# A nanobody's interface with a bacterial toxin 35 domain

The target was the Bacterial toxin 35 domain-containing protein from Caldisalinibacter kiritimatiensis.

Target sequence: MKAKHNWNKFKKDPKWSDVAPILIKVLKDGAETWEKNNQYIRTLTYKGETVVVRFIKDAEGLVKYISTAWCK

Starting nanobody, numbered sequentially along the chain: QVQLVESGGGLVQAGGSLRLSCAASGSISEVLYMGWYRQAPGKERELVAAIFINGDLDYADSVKGRFTISRDNAKNTVYLQMNSLKPEDTAVYYCNFLILYRRGPSTIFGVYWGKGTPVTVSS

Computed backbone of the complex, before any changes:
């Protein structure tokens, strides 16, 4: 996963501990769109910024891992 | 590979208490998030409580003041103390971990779920 896609809009010199709450919020509340195969995105406006999380679902439909995430 | 094993579920009368535990084993790297979710029959899985690596807590409104999440980082274990239980708390409870892995210049987030532990609260 590419680690740095505009996360500094939320905090100077952000660490993954700063990003994790945003990732979880997007996975919980974001609008979901199918992309291909078992790959999906969820998108949420968070503190005035658009955050996108791309992820893979397992065979049971649960989030398995996050492949890419960014802030527009 | 990471395996999550929940324990502590069971049958309890309304007003009672239960303490759930979830221990992670396997290839554990940096655990950014430990959470408890629940799913009642015919309903979607919902967040109950979560604790982030920085200590921040998140609780569902329906459990605030009754449930307490805690963790033991040395054991990669998360707990849920459930007090003042109500029949509406009846569900299968699942633990969920978000784990960061570094693979060269890349970073991967693994999302792991336990198999679930049933909780039944009788009136």

All structures and binding outcomes here were predicted by computer, and none was measured in an experiment.

## CDR2, CDR3 and the target's strand

In the first step, p.Phe52Met + p.Asn54Thr + p.Phe109Met was predicted to disfavor binding heavily, so the starting design remained the parent sequence. The binder's Phe52, in CDR2, had rested on the target's helical Ala20, Pro21 and Ile24. Its Phe109, in CDR3, had nestled among target Met1, Trp16, Leu23 and Ile66, while its Asn54 had no stable partner. The variant could not be placed reliably on the target, plausibly because two flat rings had given way to flexible chains.

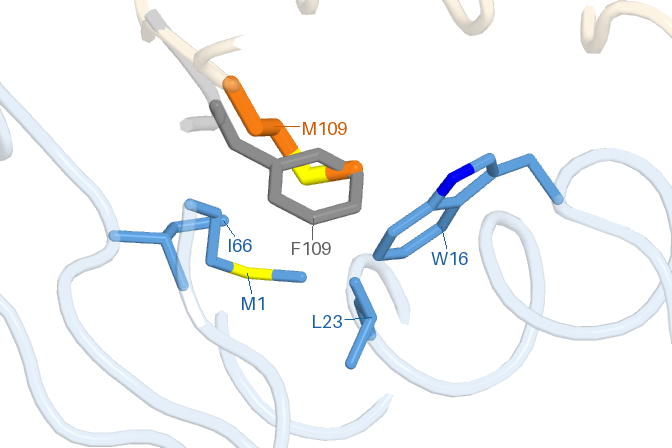
The p.Phe109Met change beside target Met1, Trp16, Leu23 and Ile66, with the old side chain gray, the new one orange and target residues blue. In every panel, a dashed line is a polar contact in that particular model; the description keeps to bonds found in a majority of the models.

All told, the p.Thr107Ile + p.Val111Met variant was predicted to bind more strongly, and it became the parent sequence. In CDR3, Ile107 stayed against target Trp16, though a backbone hydrogen bond to target Met1 disappeared. Met111 gave up packing against target Lys64 and Tyr65 but reached Leu27, keeping the Val63 contact and the backbone bond to Lys64. Binder Leu98 eased away from target Ile24. Greater hydrophobicity at 107, longer reach at 111, or both may have outweighed the losses.

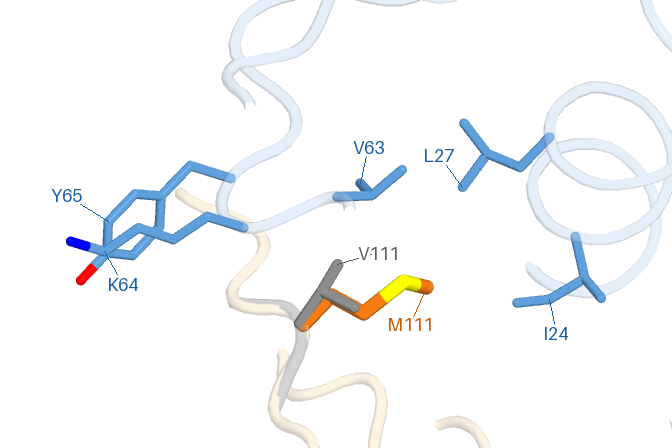
The p.Val111Met change among target Ile24, Leu27, Val63, Lys64 and Tyr65.

Next, p.Phe52Tyr + p.Met111Phe rendered the binder far less potent in the prediction and was dropped. Tyr52 retained target Pro21 and Ile24 but lost Ala20, while Phe111 added packing against target Ile24 and Lys64. These contacts did not explain so large a decline.

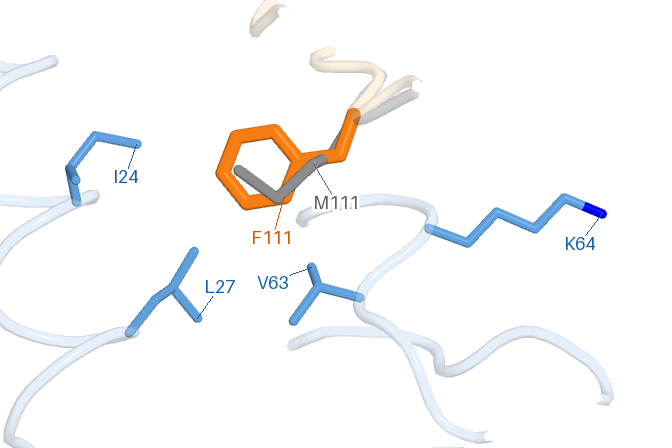
The p.Met111Phe change with target Ile24, Leu27, Val63 and Lys64.

In the p.Gly110Tyr + p.Met111Val variant, predicted recognition was about equal to that of the parent sequence, which was retained. Tyr110 leaned on the target strand's Tyr65, which glycine had only grazed, while the shorter Val111 lost target Leu27. Binder Leu47 and Leu98 picked up target Lys28 and Ile24, respectively. Gains and losses may have cancelled.

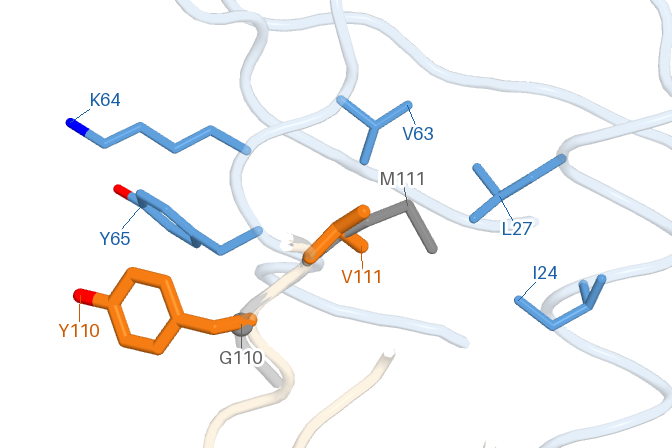
The p.Gly110Tyr + p.Met111Val changes near target Leu27, Val63, Lys64 and Tyr65.

Applied to the parent sequence, p.Phe52Ile + p.Phe109Ser strongly disfavored modelled binding and was discarded. Ser109 preserved the backbone hydrogen bond to target Ile66, but its small polar side chain lost the packing against Trp16, Leu23 and Ile66. Ile52 let go of target Ile24, and binder Met111 of target Leu27. New contacts from binder Leu32 and Asn54 apparently could not replace that much nonpolar burial.

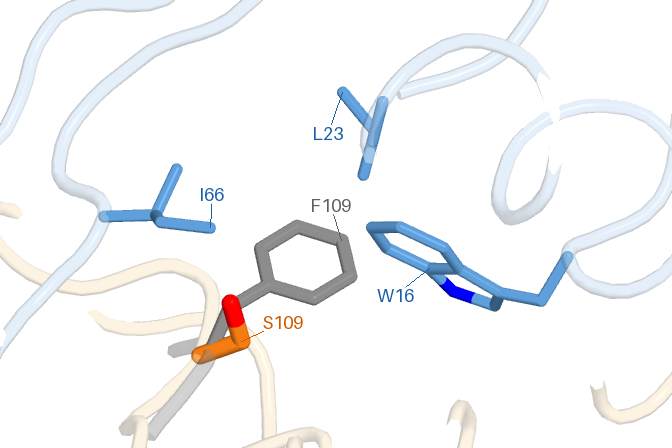
The p.Phe109Ser change facing target Trp16, Leu23 and Ile66.

The p.Gly110Ala + p.Met111Phe variant was computed to bind more strongly and took over as the parent sequence. Ala110 set its methyl group against target Tyr65. Phe111 kept methionine's contacts and added packing with target Ile24, Lys64 and Ile66, spanning helix and strand. A broad ring seemed to suit this largely hydrophobic surface, although its poor showing alongside p.Phe52Tyr suggested that context mattered.

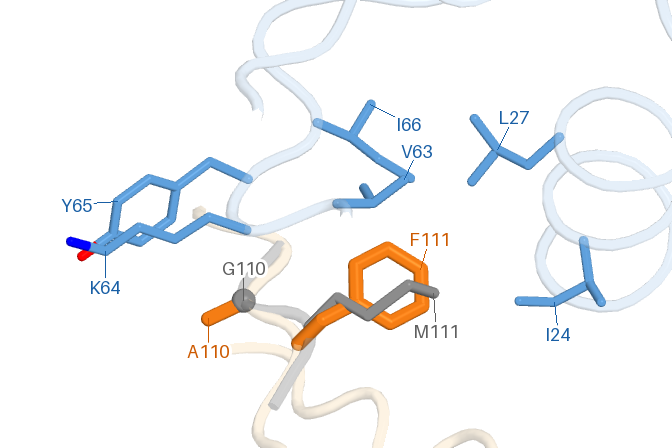
The p.Gly110Ala + p.Met111Phe changes against target Ile24, Leu27 and Val63 through Ile66.

## Along CDR3, from target Trp16 to Leu27

The p.Pro105Ser + p.Ser106Gly + p.Ile107Thr step left predicted potency essentially unchanged and was not adopted. Binder position 105 had no lasting contact in either form, and 106 lost only a glancing one with target Met1. Thr107 merely brushed target Trp16, where isoleucine had sat firmly. This stretch of CDR3 appeared fairly tolerant.

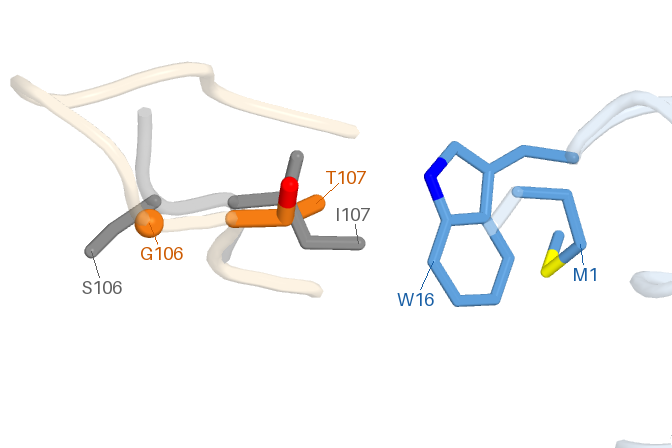
The p.Ser106Gly + p.Ile107Thr changes near target Met1 and Trp16.

With p.Asn54Asp + p.Phe111Met, predicted recognition was poorer, and the parent sequence stood. Met111 retained only target Val63 and the backbone bond to Lys64, while Asp54 lost a faint contact with target Ser17. The binder's framework Trp113 gained a hydrogen bond to the backbone of target Val63. Losing the ring's bridge to the helix was a likely cost, though the new charge could have contributed.

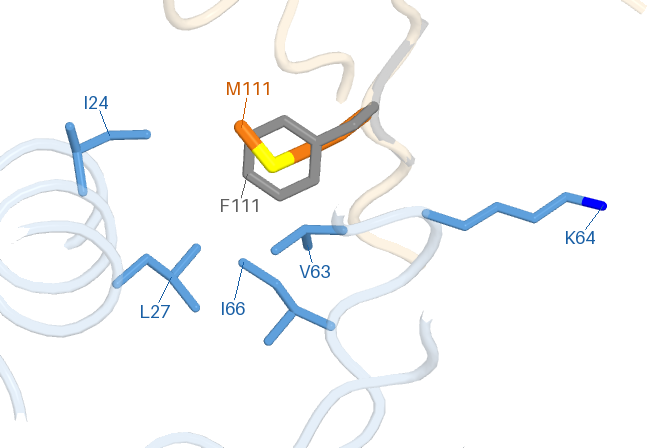
The p.Phe111Met change among target Ile24, Leu27, Val63, Lys64 and Ile66.

Introducing p.Tyr33Gln + p.Phe109Tyr sharply disfavored computed binding, and neither change was kept. In CDR1, Gln33 scarcely reached target Ile24, which tyrosine had covered. Tyr109 kept phenylalanine's contacts, and binder Trp113 again bonded to target Val63. The penalty might have come from removing the ring at 33 or from pushing a hydroxyl into nonpolar surroundings at 109.

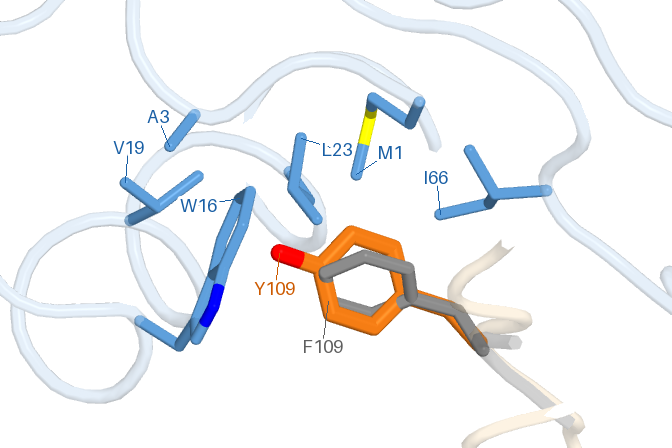
The p.Phe109Tyr change with target Met1, Ala3, Trp16, Val19, Leu23 and Ile66.

Overall, the p.Phe52Asp + p.Asn54His + p.Asp58Pro variant was predicted to bind far more weakly and was rejected. No dependable model of the complex emerged. Binder Asn54 and Asp58 had been marginal contacts, whereas Phe52 had covered target Pro21 and Ile24. A carboxylate would suit that nonpolar patch poorly, and proline may also have strained the CDR2 backbone.

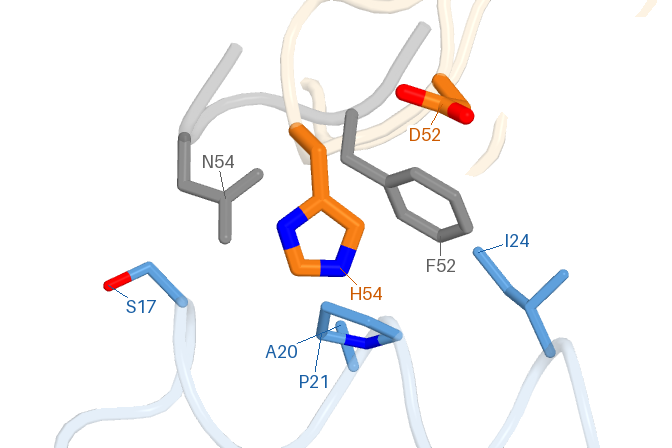
The p.Phe52Asp + p.Asn54His changes beside target Ser17, Ala20, Pro21 and Ile24.

The p.Arg102Lys + p.Phe111Ile pair lowered the binder's expected potency and was left behind. Lys102 lost only a light touch on target Trp16. Ile111 held target Val63 and the backbone bond to Lys64 but surrendered the ring's other contacts. Binder Leu98 met target Ile24 and binder Trp113 bonded to target Val63, seemingly too little to offset isoleucine's shorter reach.

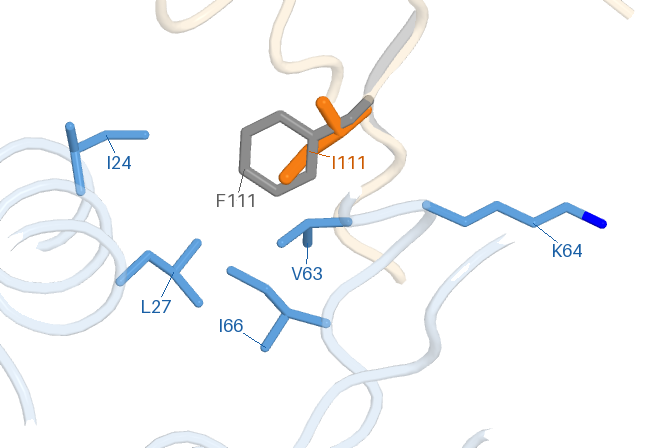
The p.Phe111Ile change facing target Ile24, Leu27, Val63, Lys64 and Ile66.

In the p.Asp58Leu + p.Phe109Val variant, modelled recognition fell below that of the parent sequence, which stayed. Val109 still met target Trp16 and Ile66 but missed Leu23, and Leu58 lost a fleeting contact with target Lys28. Binder Leu32 gained target Trp16, and binder Phe111 added a hydrogen bond to target Lys64. Valine probably offered suitable chemistry with too little volume.

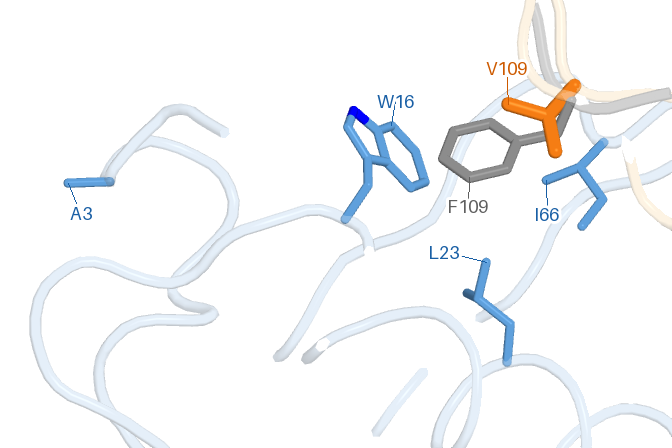
The p.Phe109Val change among target Ala3, Trp16, Leu23 and Ile66.

## The helical face from target Trp16 to Ile24

Applied to the parent sequence, p.Asp58Gly + p.Leu100Gly greatly disfavored predicted binding and went no further. The variant had no convincing bound arrangement. Binder Asp58 had only skimmed target Lys28, but Leu100 in CDR3 had pressed against target Trp16. Uncovering that indole ring, or loosening the loops with glycines, could account for the result.

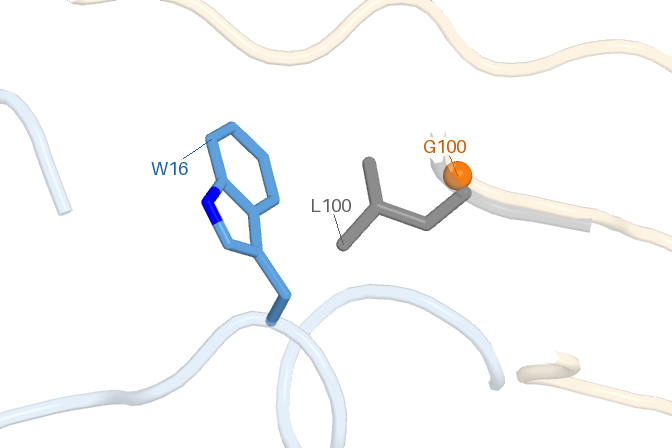
The p.Leu100Gly change next to target Trp16.

On balance, the p.Tyr33Phe + p.Arg102Leu variant was expected to bind about as well as the parent sequence and did not replace it. Phe33 covered target Ile24 as tyrosine had, suggesting that the hydroxyl was dispensable. Leu102 found no stable partner, and the bond from binder Trp113 to target Val63 reappeared.

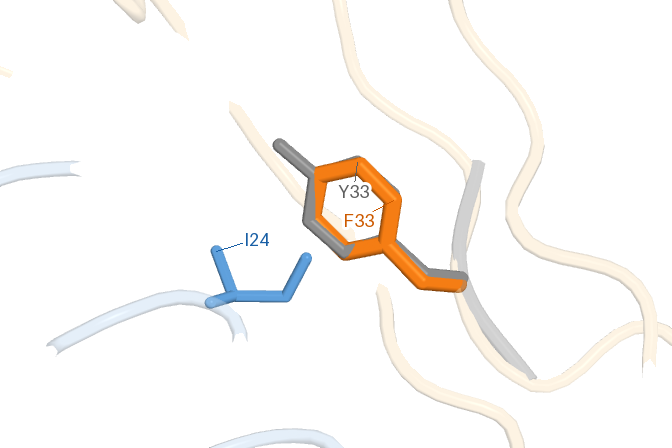
The p.Tyr33Phe change next to target Ile24.

Together, p.Tyr33Gly + p.Ile107Asp made the binder less potent in the prediction and were set aside. Gly33 abandoned target Ile24, and Asp107 traded packing on target Trp16 for a hydrogen bond. Binder Ile108 and Ala110 both slipped off target Tyr65. Fresh contacts from binder Asp56, Leu98 and Trp113 apparently did not repay the lost hydrophobic cover.

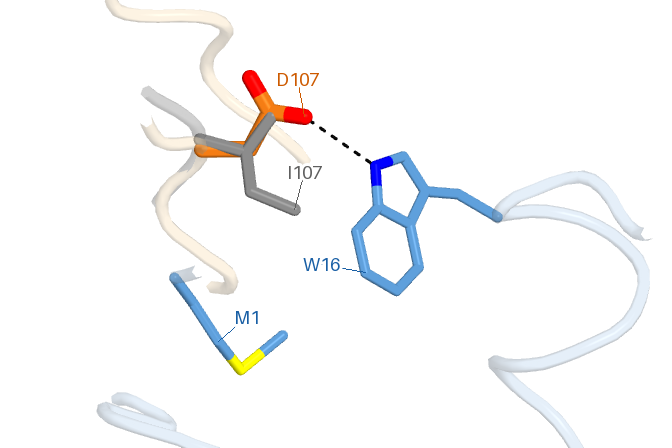
The p.Ile107Asp change near target Met1 and Trp16.

For p.Leu98Asn + p.Leu100Lys + p.Arg102Lys, computed recognition was much poorer, leaving the parent sequence in place. The model settled on no trustworthy complex. Of these CDR3 residues, only Leu100 had been firmly engaged, against target Trp16. Replacing it with a charged side chain was a plausible cause, though the other changes could not be excluded.

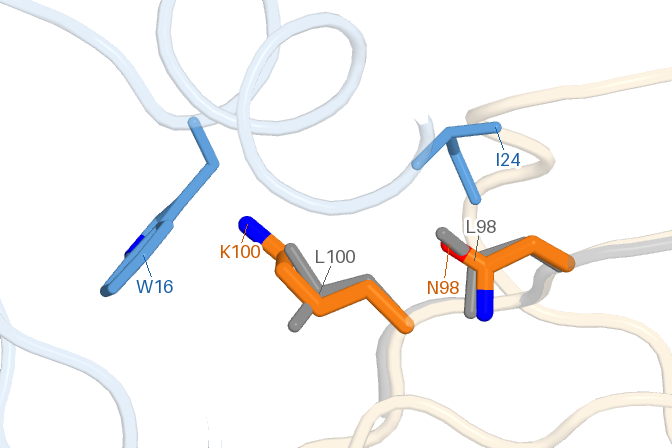
The p.Leu98Asn + p.Leu100Lys changes with target Trp16 and Ile24.

Applied to the parent sequence, p.Val31Ile + p.Phe52Tyr + p.Ile53Gly favored predicted binding and was kept. Binder position 31 stayed out of steady contact, Tyr52 held target Pro21 and Ile24, and Gly53 gave up target Ser17. Binder Leu32 now lay against target Trp16 and Ser17, and binder Phe111 added a hydrogen bond to target Lys64. Removing bulk at 53 may have let CDR1 settle closer and helped accommodate Tyr52, previously part of a much weaker prediction.

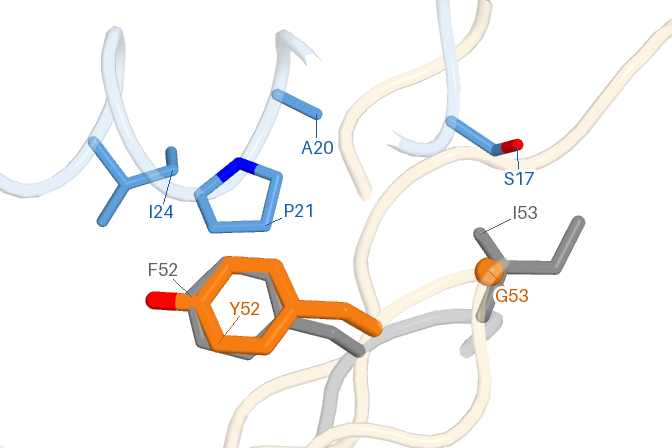
The p.Phe52Tyr + p.Ile53Gly changes beside target Ser17, Ala20, Pro21 and Ile24.

## The whole interface

That step produced the best design, with a confidently modelled interface and predicted binding far better than at the start. It carried p.Val31Ile + p.Phe52Tyr + p.Ile53Gly + p.Thr107Ile + p.Gly110Ala + p.Val111Phe.

Final sequence: QVQLVESGGGLVQAGGSLRLSCAASGSISEILYMGWYRQAPGKERELVAAIYGNGDLDYADSVKGRFTISRDNAKNTVYLQMNSLKPEDTAVYYCNFLILYRRGPSIIFAFYWGKGTPVTVSS

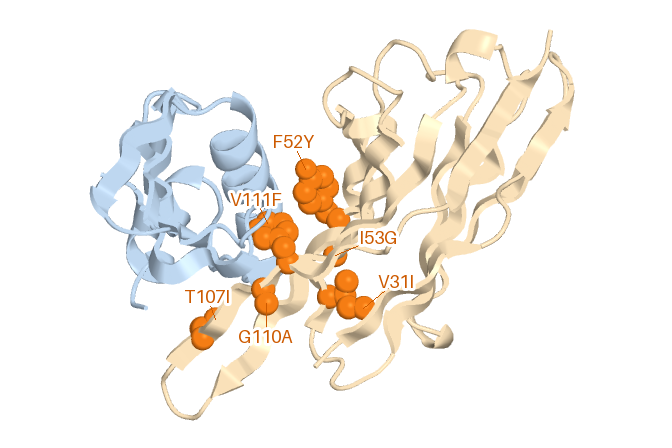
The final complex, with the target pale blue, the binder pale orange and side chains that differ from the start as orange spheres.

The predictions favored a CDR3 that paired its backbone with target Lys64 and Ile66 and presented phenylalanines at 109 and 111. The first lay among target Trp16, Leu23 and Ile66, and the second bridged the strand to Ile24 and Leu27. Around them, binder Ile108 and Ala110 covered target Tyr65, and binder Trp113 met target Leu62.

On the helical face, the predictions favored aromatic rings at binder positions 33 and 52 over target Ile24, and aliphatic side chains at 32, 100 and, less strictly, 107 around target Trp16. Binder positions 102, 105 and 106 seemed permissive.

Because every step combined changes, preferences at single positions remained inferences. Still, the predictions argued against smaller or more polar residues at 109, against removing the rings at 33, 52 or 111, and against glycine or lysine at 100. Preserved backbone hydrogen bonds did not rescue variants that lost the nonpolar packing around them.